# Changing a nanobody against a bacterial-like globin

The target is a bacterial-like globin from Methanomicrobia: MAGTLYERLGGYSVIAAVVDGLMARIAEDKRLAKYFAGHGDNSKKRLRQMLVEMICQLTRGPCFYLGRDMSTVHKGLGINGSEWQVFITHLIGELDSFAVPDEEQKDLLKLLNSIKNDIVEAP

The starting binder is a nanobody, numbered sequentially along its chain: EVQLVESGGGVVQPGGSLRLSCVASRIPVSLSVMAWYRQTPGNQRDWLATINSGGSTSYADSVKGRFTVSRDNAKNTVYLQMNSLRPEDTALYYCRDPINNYWGQGTLVTVSS

The two are predicted to dock like this:
Amino acid sequence: MAGTLYERLGGYSVIAAVVDGLMARIAEDKRLAKYFAGHGDNSKKRLRQMLVEMICQLTRGPCFYLGRDMSTVHKGLGINGSEWQVFITHLIGELDSFAVPDEEQKDLLKLLNSIKNDIVEAP
Amino acid sequence: EVQLVESGGGVVQPGGSLRLSCVASRIPVSLSVMAWYRQTPGNQRDWLATINSGGSTSYADSVKGRFTVSRDNAKNTVYLQMNSLRPEDTALYYCRDPINNYWGQGTLVTVSS
């Protein structure tokens, strides 16, 4: 009787709203702001949409992520484990503000952890 | 078109209780994510509590154990029960549909001796 994680999260509208809030949090955090230097509004909109589609597909929603693979996109950025944790902390806060239950949060974080090594390059 | 109307604010002594109401029009609260925020002058609106469409709730640390969000689907109304009020809880309180970004006009709560 269990639905997909996509459905349990509340579907596309919830995922999109969570991503919008997450990106606002990240843009204001000095520890992560360097990764957005030089990006205009259109580039940020493309990143936002790619993140929505990636999470949608990862959770078995009806979406297709059409970007490059995570290791190629992040190669050379030097993202470290501390910065990854800052990102995850912002995501958890946003999920809480939408009352996503703990079990669904844990399931999403497990899926994101499975791609962490494609993103994080430094200790 | 969509309207969120808060009520129930007022003046209360420290340690007292108030229940705020948010009546929604043209959206069913039973299918919505509904949240409460508050704002003091010169500051951003702070998130307090959320109830999602499935009935799950979440609270900011500053209000856990003192505030409870609930809803009455027949009345299309969301509530915020506020107990053990402190002077620091003095603020303008808003309800919000964060998915569609609708805000109410707010109801003032003043906690003073």

All structures and binding outcomes here were predicted by computer, and none was measured.

## Candidate 1

Ser58→Arg + Ile99→Phe altered two of the binder's loops. Ser58, in CDR2, had hydrogen-bonded to the backbone of target Asp96 and touched target Ala99, while Ile99, in CDR3, had rested against target Ser13, Val14 and Phe98.

The pair was predicted to weaken binding greatly, and the starting sequence remained the working design. No reliable complex emerged. Either larger side chain could have crowded the interface.

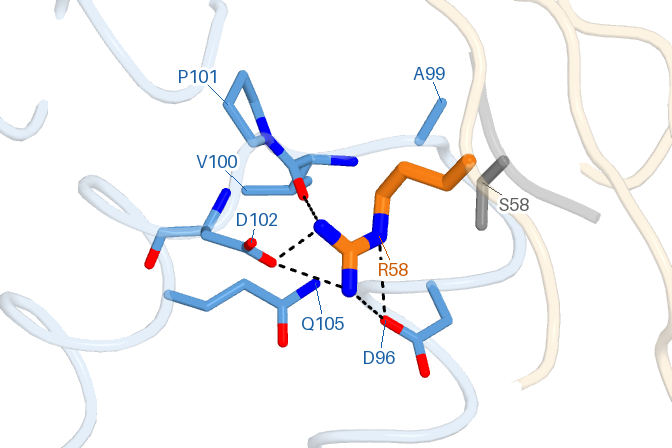
Ser58→Arg near target Asp96 and Ala99, with the old side chain gray, the new one orange and the target blue. Throughout, dashed lines are the polar contacts of just the one model drawn; the discussion ignores those that don't recur across predictions.

## Candidate 2

Thr50→Leu replaced a CDR2 residue that had hydrogen-bonded to the backbone of target Ser97 and packed against target Ser97, Phe98 and Ala99.

Predicted binding after the change was much reduced, with no convincing placement on the target. Leucine is bulkier and lacks threonine's hydroxyl, so both fit and hydrogen bonding may have suffered.

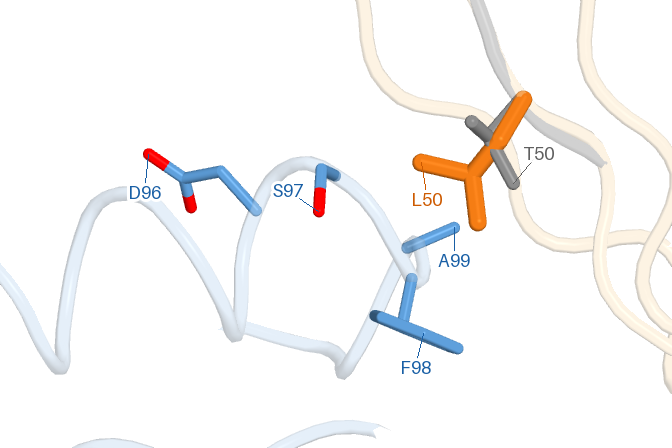
Thr50→Leu laid onto the earlier pose, beside target Ser97, Phe98 and Ala99.

## Candidate 3

Thr50→Arg put a long, charged side chain at the same spot against target Ser97 to Ala99.

Predicted affinity went far down, and the binding mode became uncertain. Arginine can donate hydrogen bonds, so polarity alone seemed insufficient. Together with leucine, it suggested that this position needs something short.

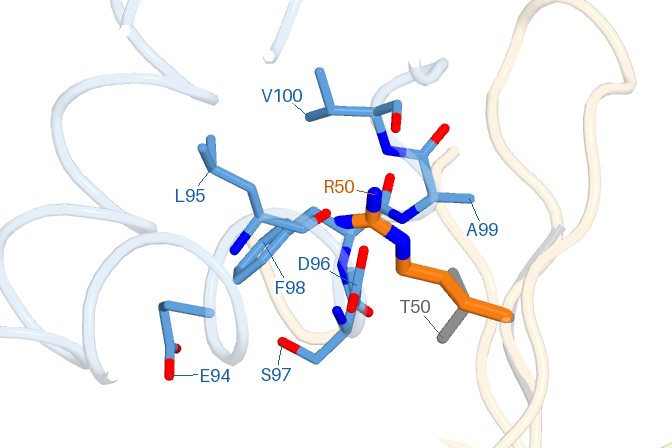
Thr50→Arg laid onto the earlier pose, with target Glu94 through Val100.

## Candidate 4

In Asn52→Phe + Ile99→Ser, the binder's Asn52 (CDR2) had touched target Ala99 and hydrogen-bonded to its backbone. Ile99 had covered target Ser13, Val14 and Phe98.

The modelled hold on the target became far looser, and no dependable pose was found. Phenylalanine's ring cannot replace the amide's hydrogen bond, and serine offers little nonpolar surface. Either loss might have been enough.

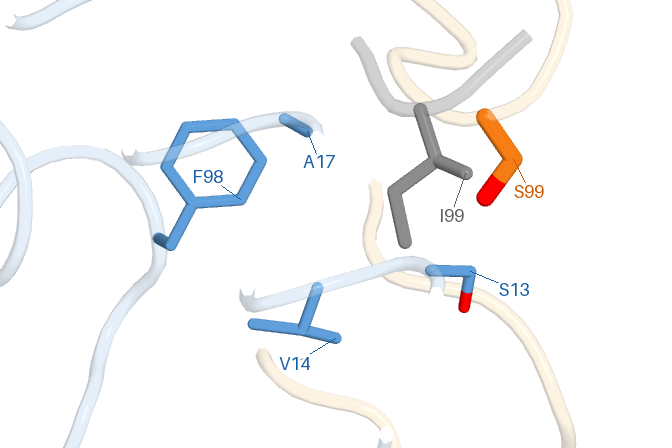
Ile99→Ser laid onto the earlier pose, facing target Ser13, Val14 and Phe98.

## Candidate 5

Asn52→Arg changed only the binder residue bonded to the backbone of target Ala99.

It was predicted to weaken binding severely, leaving the nanobody without a settled position. Asparagine's compact amide probably reaches that backbone at a distance that arginine is too long to reproduce.

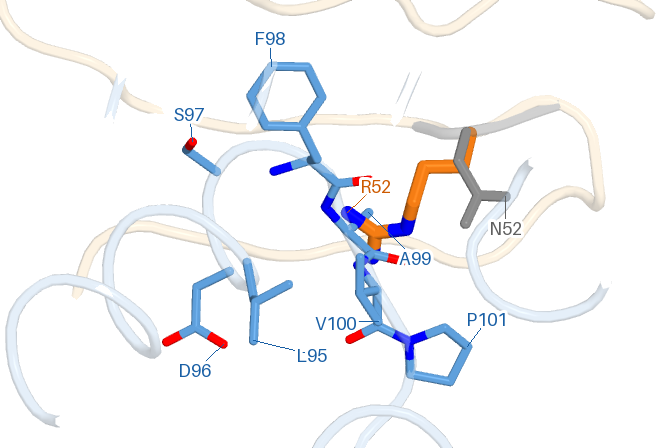
Asn52→Arg laid onto the earlier pose, with target Leu95 through Pro101.

## Candidate 6

Ser32→Thr + Ser56→Asn involved more peripheral binder positions. Ser32, in CDR1, had no consistent target contact, and Ser56, in CDR2, only grazed target Ala99 and Pro101.

Computed binding improved, and this became the working design. The new residues engaged the target no more than the old ones, but the binder's Val33 now packed against target Phe98. A small shift in CDR1 might explain that, though neither change was tested alone.

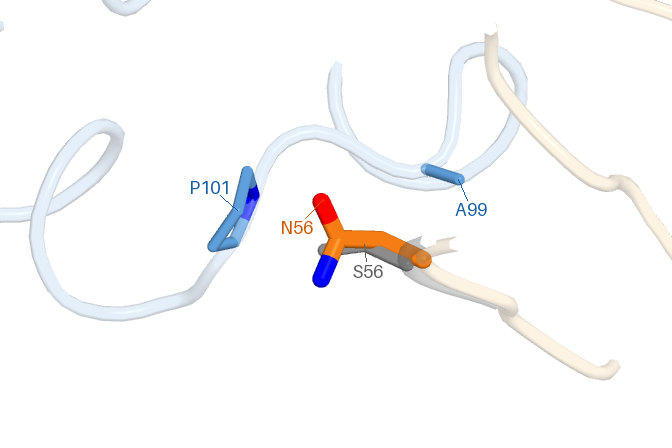
Ser56→Asn beside target Ala99 and Pro101.

## Candidate 7

Asn56→Val + Ile99→Thr exchanged the binder residue brushing target Ala99 and Pro101, along with the one seated on target Ser13, Val14 and Phe98.

Predicted affinity fell steeply against the working design, with no trustworthy pose. Threonine branches like isoleucine but is smaller and polar, which may suit that largely nonpolar patch poorly. Valine could also have contributed.

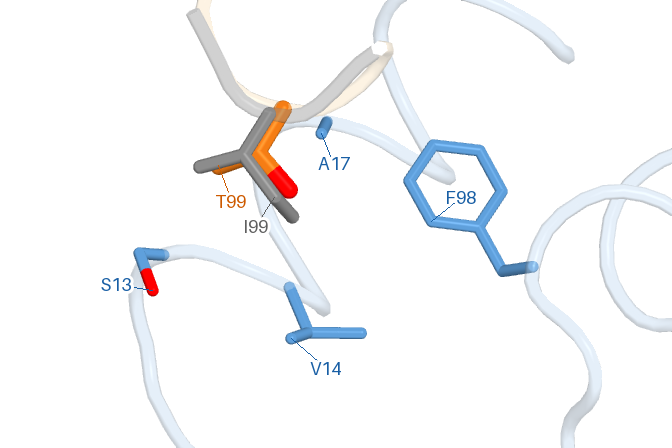
Ile99→Thr laid onto the earlier pose, near target Ser13, Val14 and Phe98.

## Candidate 8

Leu31→Arg introduced a charge at a CDR1 position that had no lasting contact with the target.

The binder's predicted hold grew tighter, and the change joined the working design. Arg31 also stayed clear of the target, but the binder's Asn56 gained a hydrogen bond to the backbone of target Ala99. The benefit was presumably indirect, and the contacts did not reveal how it arose.

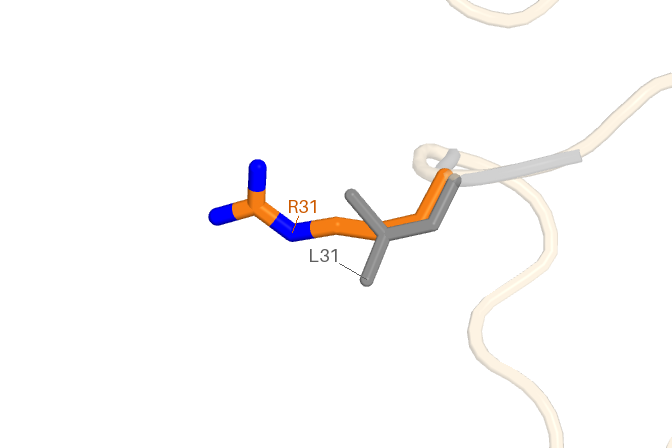
Leu31→Arg, with no target residue close enough to be drawn.

## Candidate 9

Pro98→Gly + Ile99→Asn changed neighboring CDR3 residues. Both had leaned on target Phe98, with Ile99 also reaching target Ser13 and Val14.

Together they were predicted to weaken binding greatly, and no clear bound arrangement appeared. Glycine may have made the loop too flexible, while asparagine would bring a polar amide to a surface that offers mostly hydrocarbon.

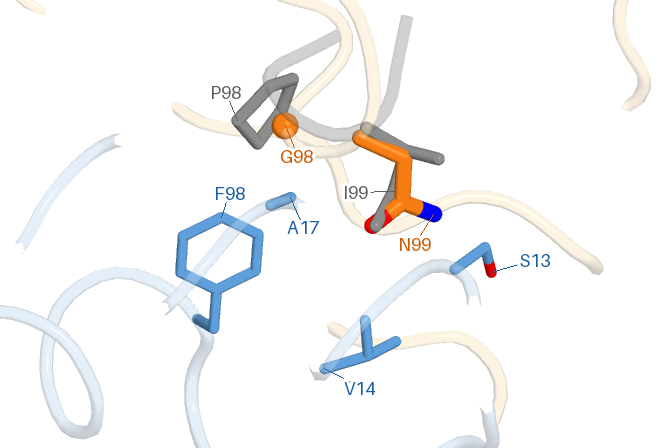
Pro98→Gly + Ile99→Asn laid onto the earlier pose, facing target Val14 and Phe98.

## Candidate 10

Gly54→Ala + Pro98→Ala placed alanines in CDR2 and CDR3. Gly54 had made no persistent target contact, whereas Pro98 had packed against target Phe98.

Modelled binding improved, and both changes entered the working design. Ala98 kept the packing, and Ala54 remained out of contact. The binder's Asn52 gained a hydrogen bond to the backbone of target Phe98, while Asn56 lost its bond to target Ala99. Both changes alter backbone freedom, so either could have helped the loops settle.

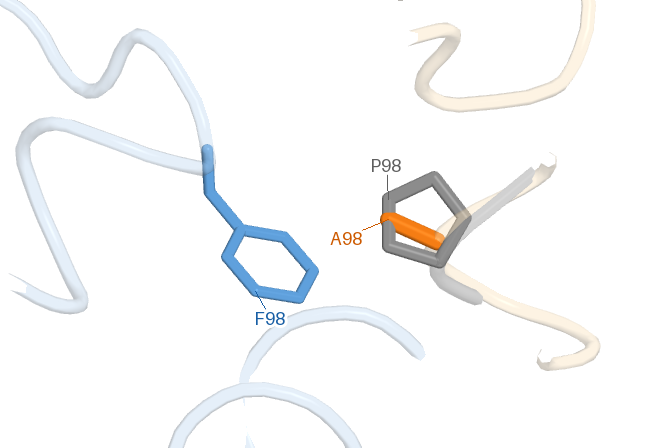
Pro98→Ala against target Phe98.

## Candidate 11

Thr50→Leu + Ser58→Arg replaced the CDR2 residues bonded to the backbones of target Ser97 and Asp96, respectively.

Predicted affinity dropped far below the working design's, with no credible complex. Leu50 had been poorly tolerated alone, so this said little about Arg58. The accumulated changes evidently did not rescue the pair.

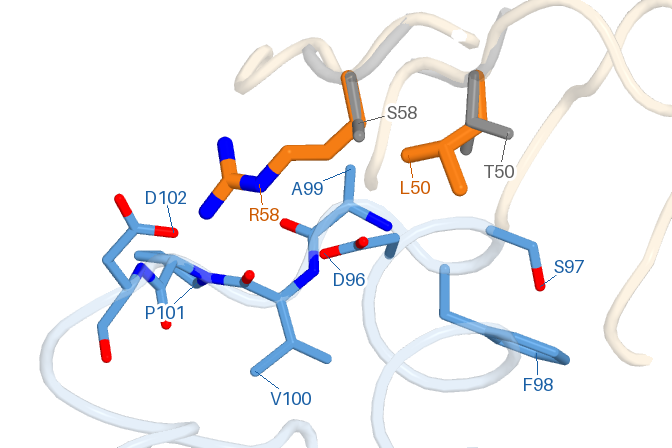
Thr50→Leu + Ser58→Arg laid onto the earlier pose, along target Asp96 through Asp102.

## Candidate 12

Asn52→Leu + Asn56→His swapped two CDR2 amides. Asn52 had bonded to the backbones of target Phe98 and Ala99, and Asn56 had skimmed target Ala99 and Pro101.

The computed hold became much looser, and the pose was unresolved. Leucine resembles asparagine in shape but cannot make its side-chain hydrogen bonds, a plausible cause even though histidine's part was unknown.

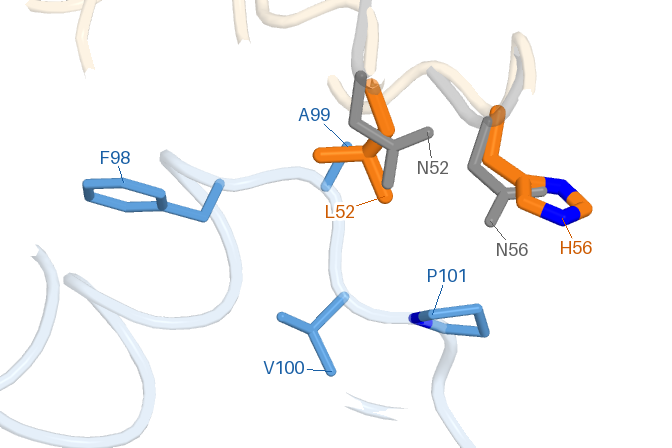
Asn52→Leu + Asn56→His laid onto the earlier pose, beside target Phe98 through Pro101.

## Candidate 13

Asn56→Ser + Ile99→Leu restored the binder's original serine near target Ala99 and Pro101, and put an isomer of isoleucine against target Ser13, Val14 and Phe98.

The pair was predicted to weaken binding, though a pose survived. Ser56 made the same glancing contacts, and Leu99 kept target Val14 and Phe98 but lost Ser13. The binder's Asn52 also lost its bond to target Phe98. Side-chain shape may matter at position 99, although the serine could share responsibility.

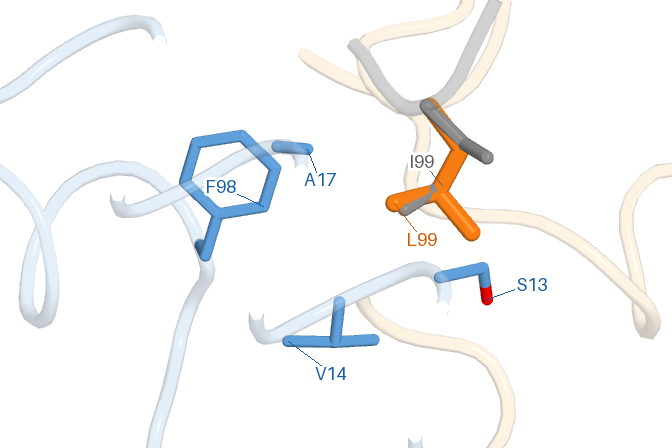
Ile99→Leu facing target Ser13, Val14 and Phe98.

## Candidate 14

Asn56→Gly + Ala98→Leu removed the binder's side chain near target Ala99 and Pro101 and enlarged one resting on target Phe98.

Predicted binding afterward was sharply reduced. Gly56 only brushed target Ala99. Leu98 still touched target Phe98, but that residue lost its packing with the binder's Ile99 and its hydrogen bond with Asn52. The leucine may have pushed its neighbors away.

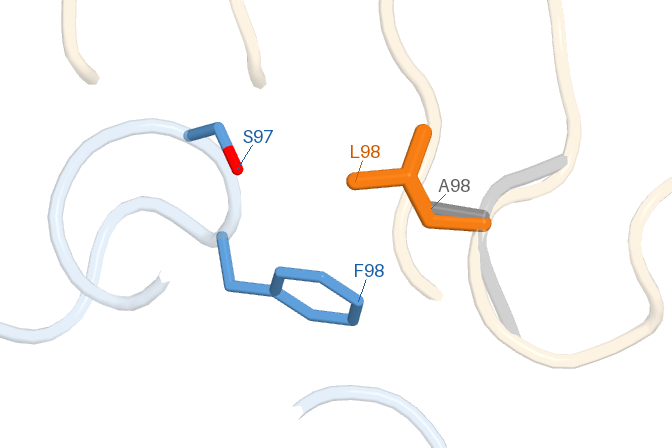
Ala98→Leu beside target Ser97 and Phe98.

## Candidate 15

Asn56→Arg lengthened the CDR2 side chain that had lightly touched target Ala99 and Pro101.

Predicted affinity went down. Arg56 packed properly against target Pro101, yet the binder's Asn52 lost its bond to the backbone of target Phe98. The added contact at the rim apparently did not make up for a disturbance nearer the center.

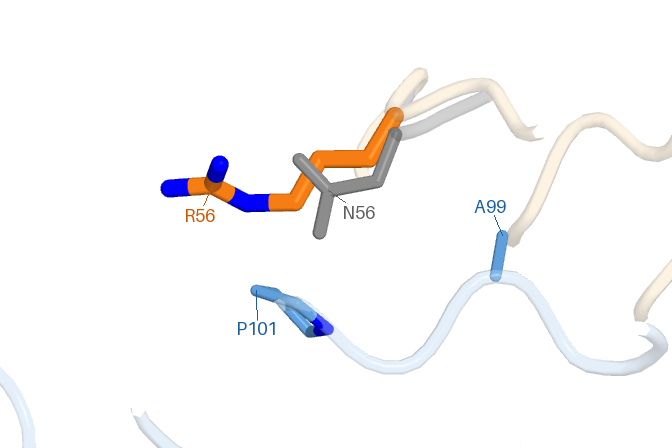
Asn56→Arg beside target Ala99 and Pro101.

## Candidate 16

Asn52→Ser + Ala98→Leu shortened the binder residue bonded to target Phe98 and Ala99, and added bulk where alanine had met target Phe98.

The modelled hold was far looser. Ser52 merely grazed both target residues, probably too short to reach their backbone. Leu98 touched target Phe98 while the binder's Ile99 lost that contact, as in candidate 14, which again suggested crowding.

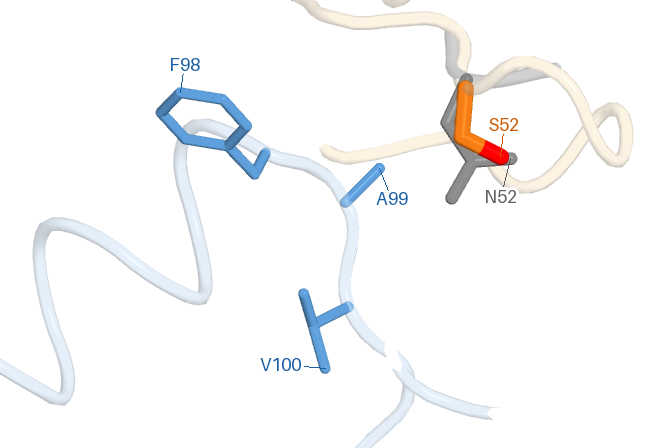
Asn52→Ser near target Phe98, Ala99 and Val100.

## Candidate 17

Thr50→Tyr + Asn56→Leu changed the binder's hydrogen-bonding partner for target Ser97 and its light contact with target Ala99 and Pro101.

This was predicted to weaken binding greatly, and no firm placement emerged. Tyrosine has a hydroxyl, but at the far end of a large ring. That fitted the apparent size limit at position 50, though Leu56 could have added to the damage.

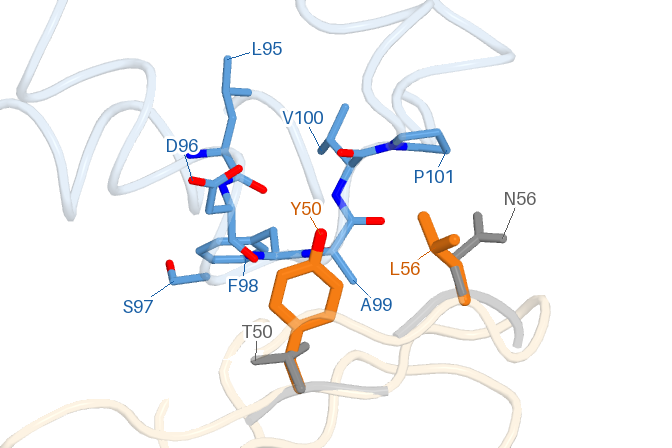
Thr50→Tyr + Asn56→Leu laid onto the earlier pose, along target Leu95 through Pro101.

## Candidate 18

Asn56→Gln + Ser58→Gly extended the binder's amide near target Ala99 and Pro101 and trimmed the residue bonded to the backbone of target Asp96.

Computed binding was reduced. Gln56 packed against target Pro101, but Gly58 lost the Asp96 bond and scarcely touched target Ala99. The binder's Asn52 again lost its bond to target Phe98. The missing hydrogen bonds probably outweighed the new packing.

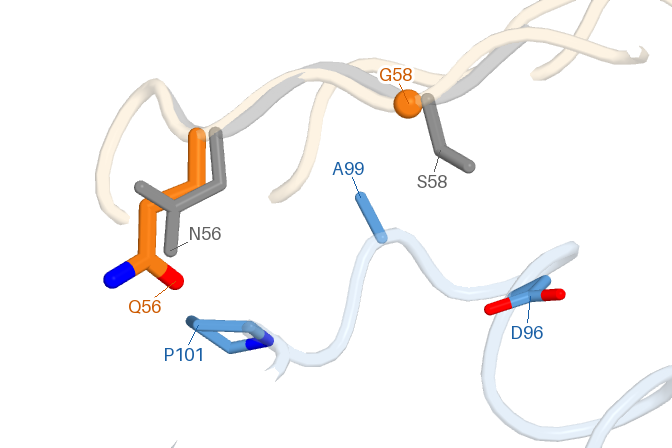
Asn56→Gln + Ser58→Gly near target Asp96, Ala99 and Pro101.

## The final design

The best design was candidate 10, carrying Leu31→Arg + Ser32→Thr + Gly54→Ala + Ser56→Asn + Pro98→Ala. It was predicted to bind far better than the start, with a confidently modelled interface.

Its sequence: EVQLVESGGGVVQPGGSLRLSCVASRIPVSRTVMAWYRQTPGNQRDWLATINSAGNTSYADSVKGRFTVSRDNAKNTVYLQMNSLRPEDTALYYCRDAINNYWGQGTLVTVSS

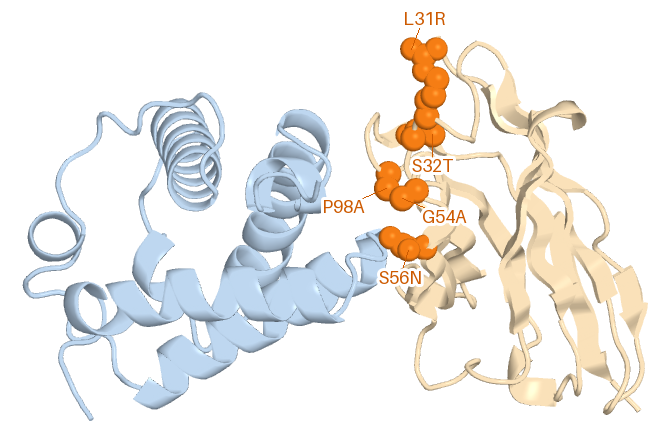
The final complex, with the target pale blue, the binder pale orange and the side chains that differ from the start as orange spheres.

## What this target wants

The predictions favor short polar side chains along the target's backbone from Asp96 to Ala99, where a helix runs into a loop. The binder's Ser58 bonded to target Asp96, Thr50 to Ser97, and Asn52 to Phe98 and Ala99. The binder's framework residue Trp47, never varied, packed against target Asp96 and Ser97.

They also favor closely fitted nonpolar residues around target Phe98: the binder's Val33, a small Ala98, and Ile99, which reached target Ser13 and Val14 as well. Every candidate replacing Ser58 or Ile99 fared worse, although neither was changed alone.

The things to avoid are bulk at binder positions 50 and 98, replacing Asn52, and trading central hydrogen bonds for contact with target Pro101, where the predictions favor keeping the binder's Asn56. The modelled gains came from changes mostly outside the main contacts, with the polar anchors left in place.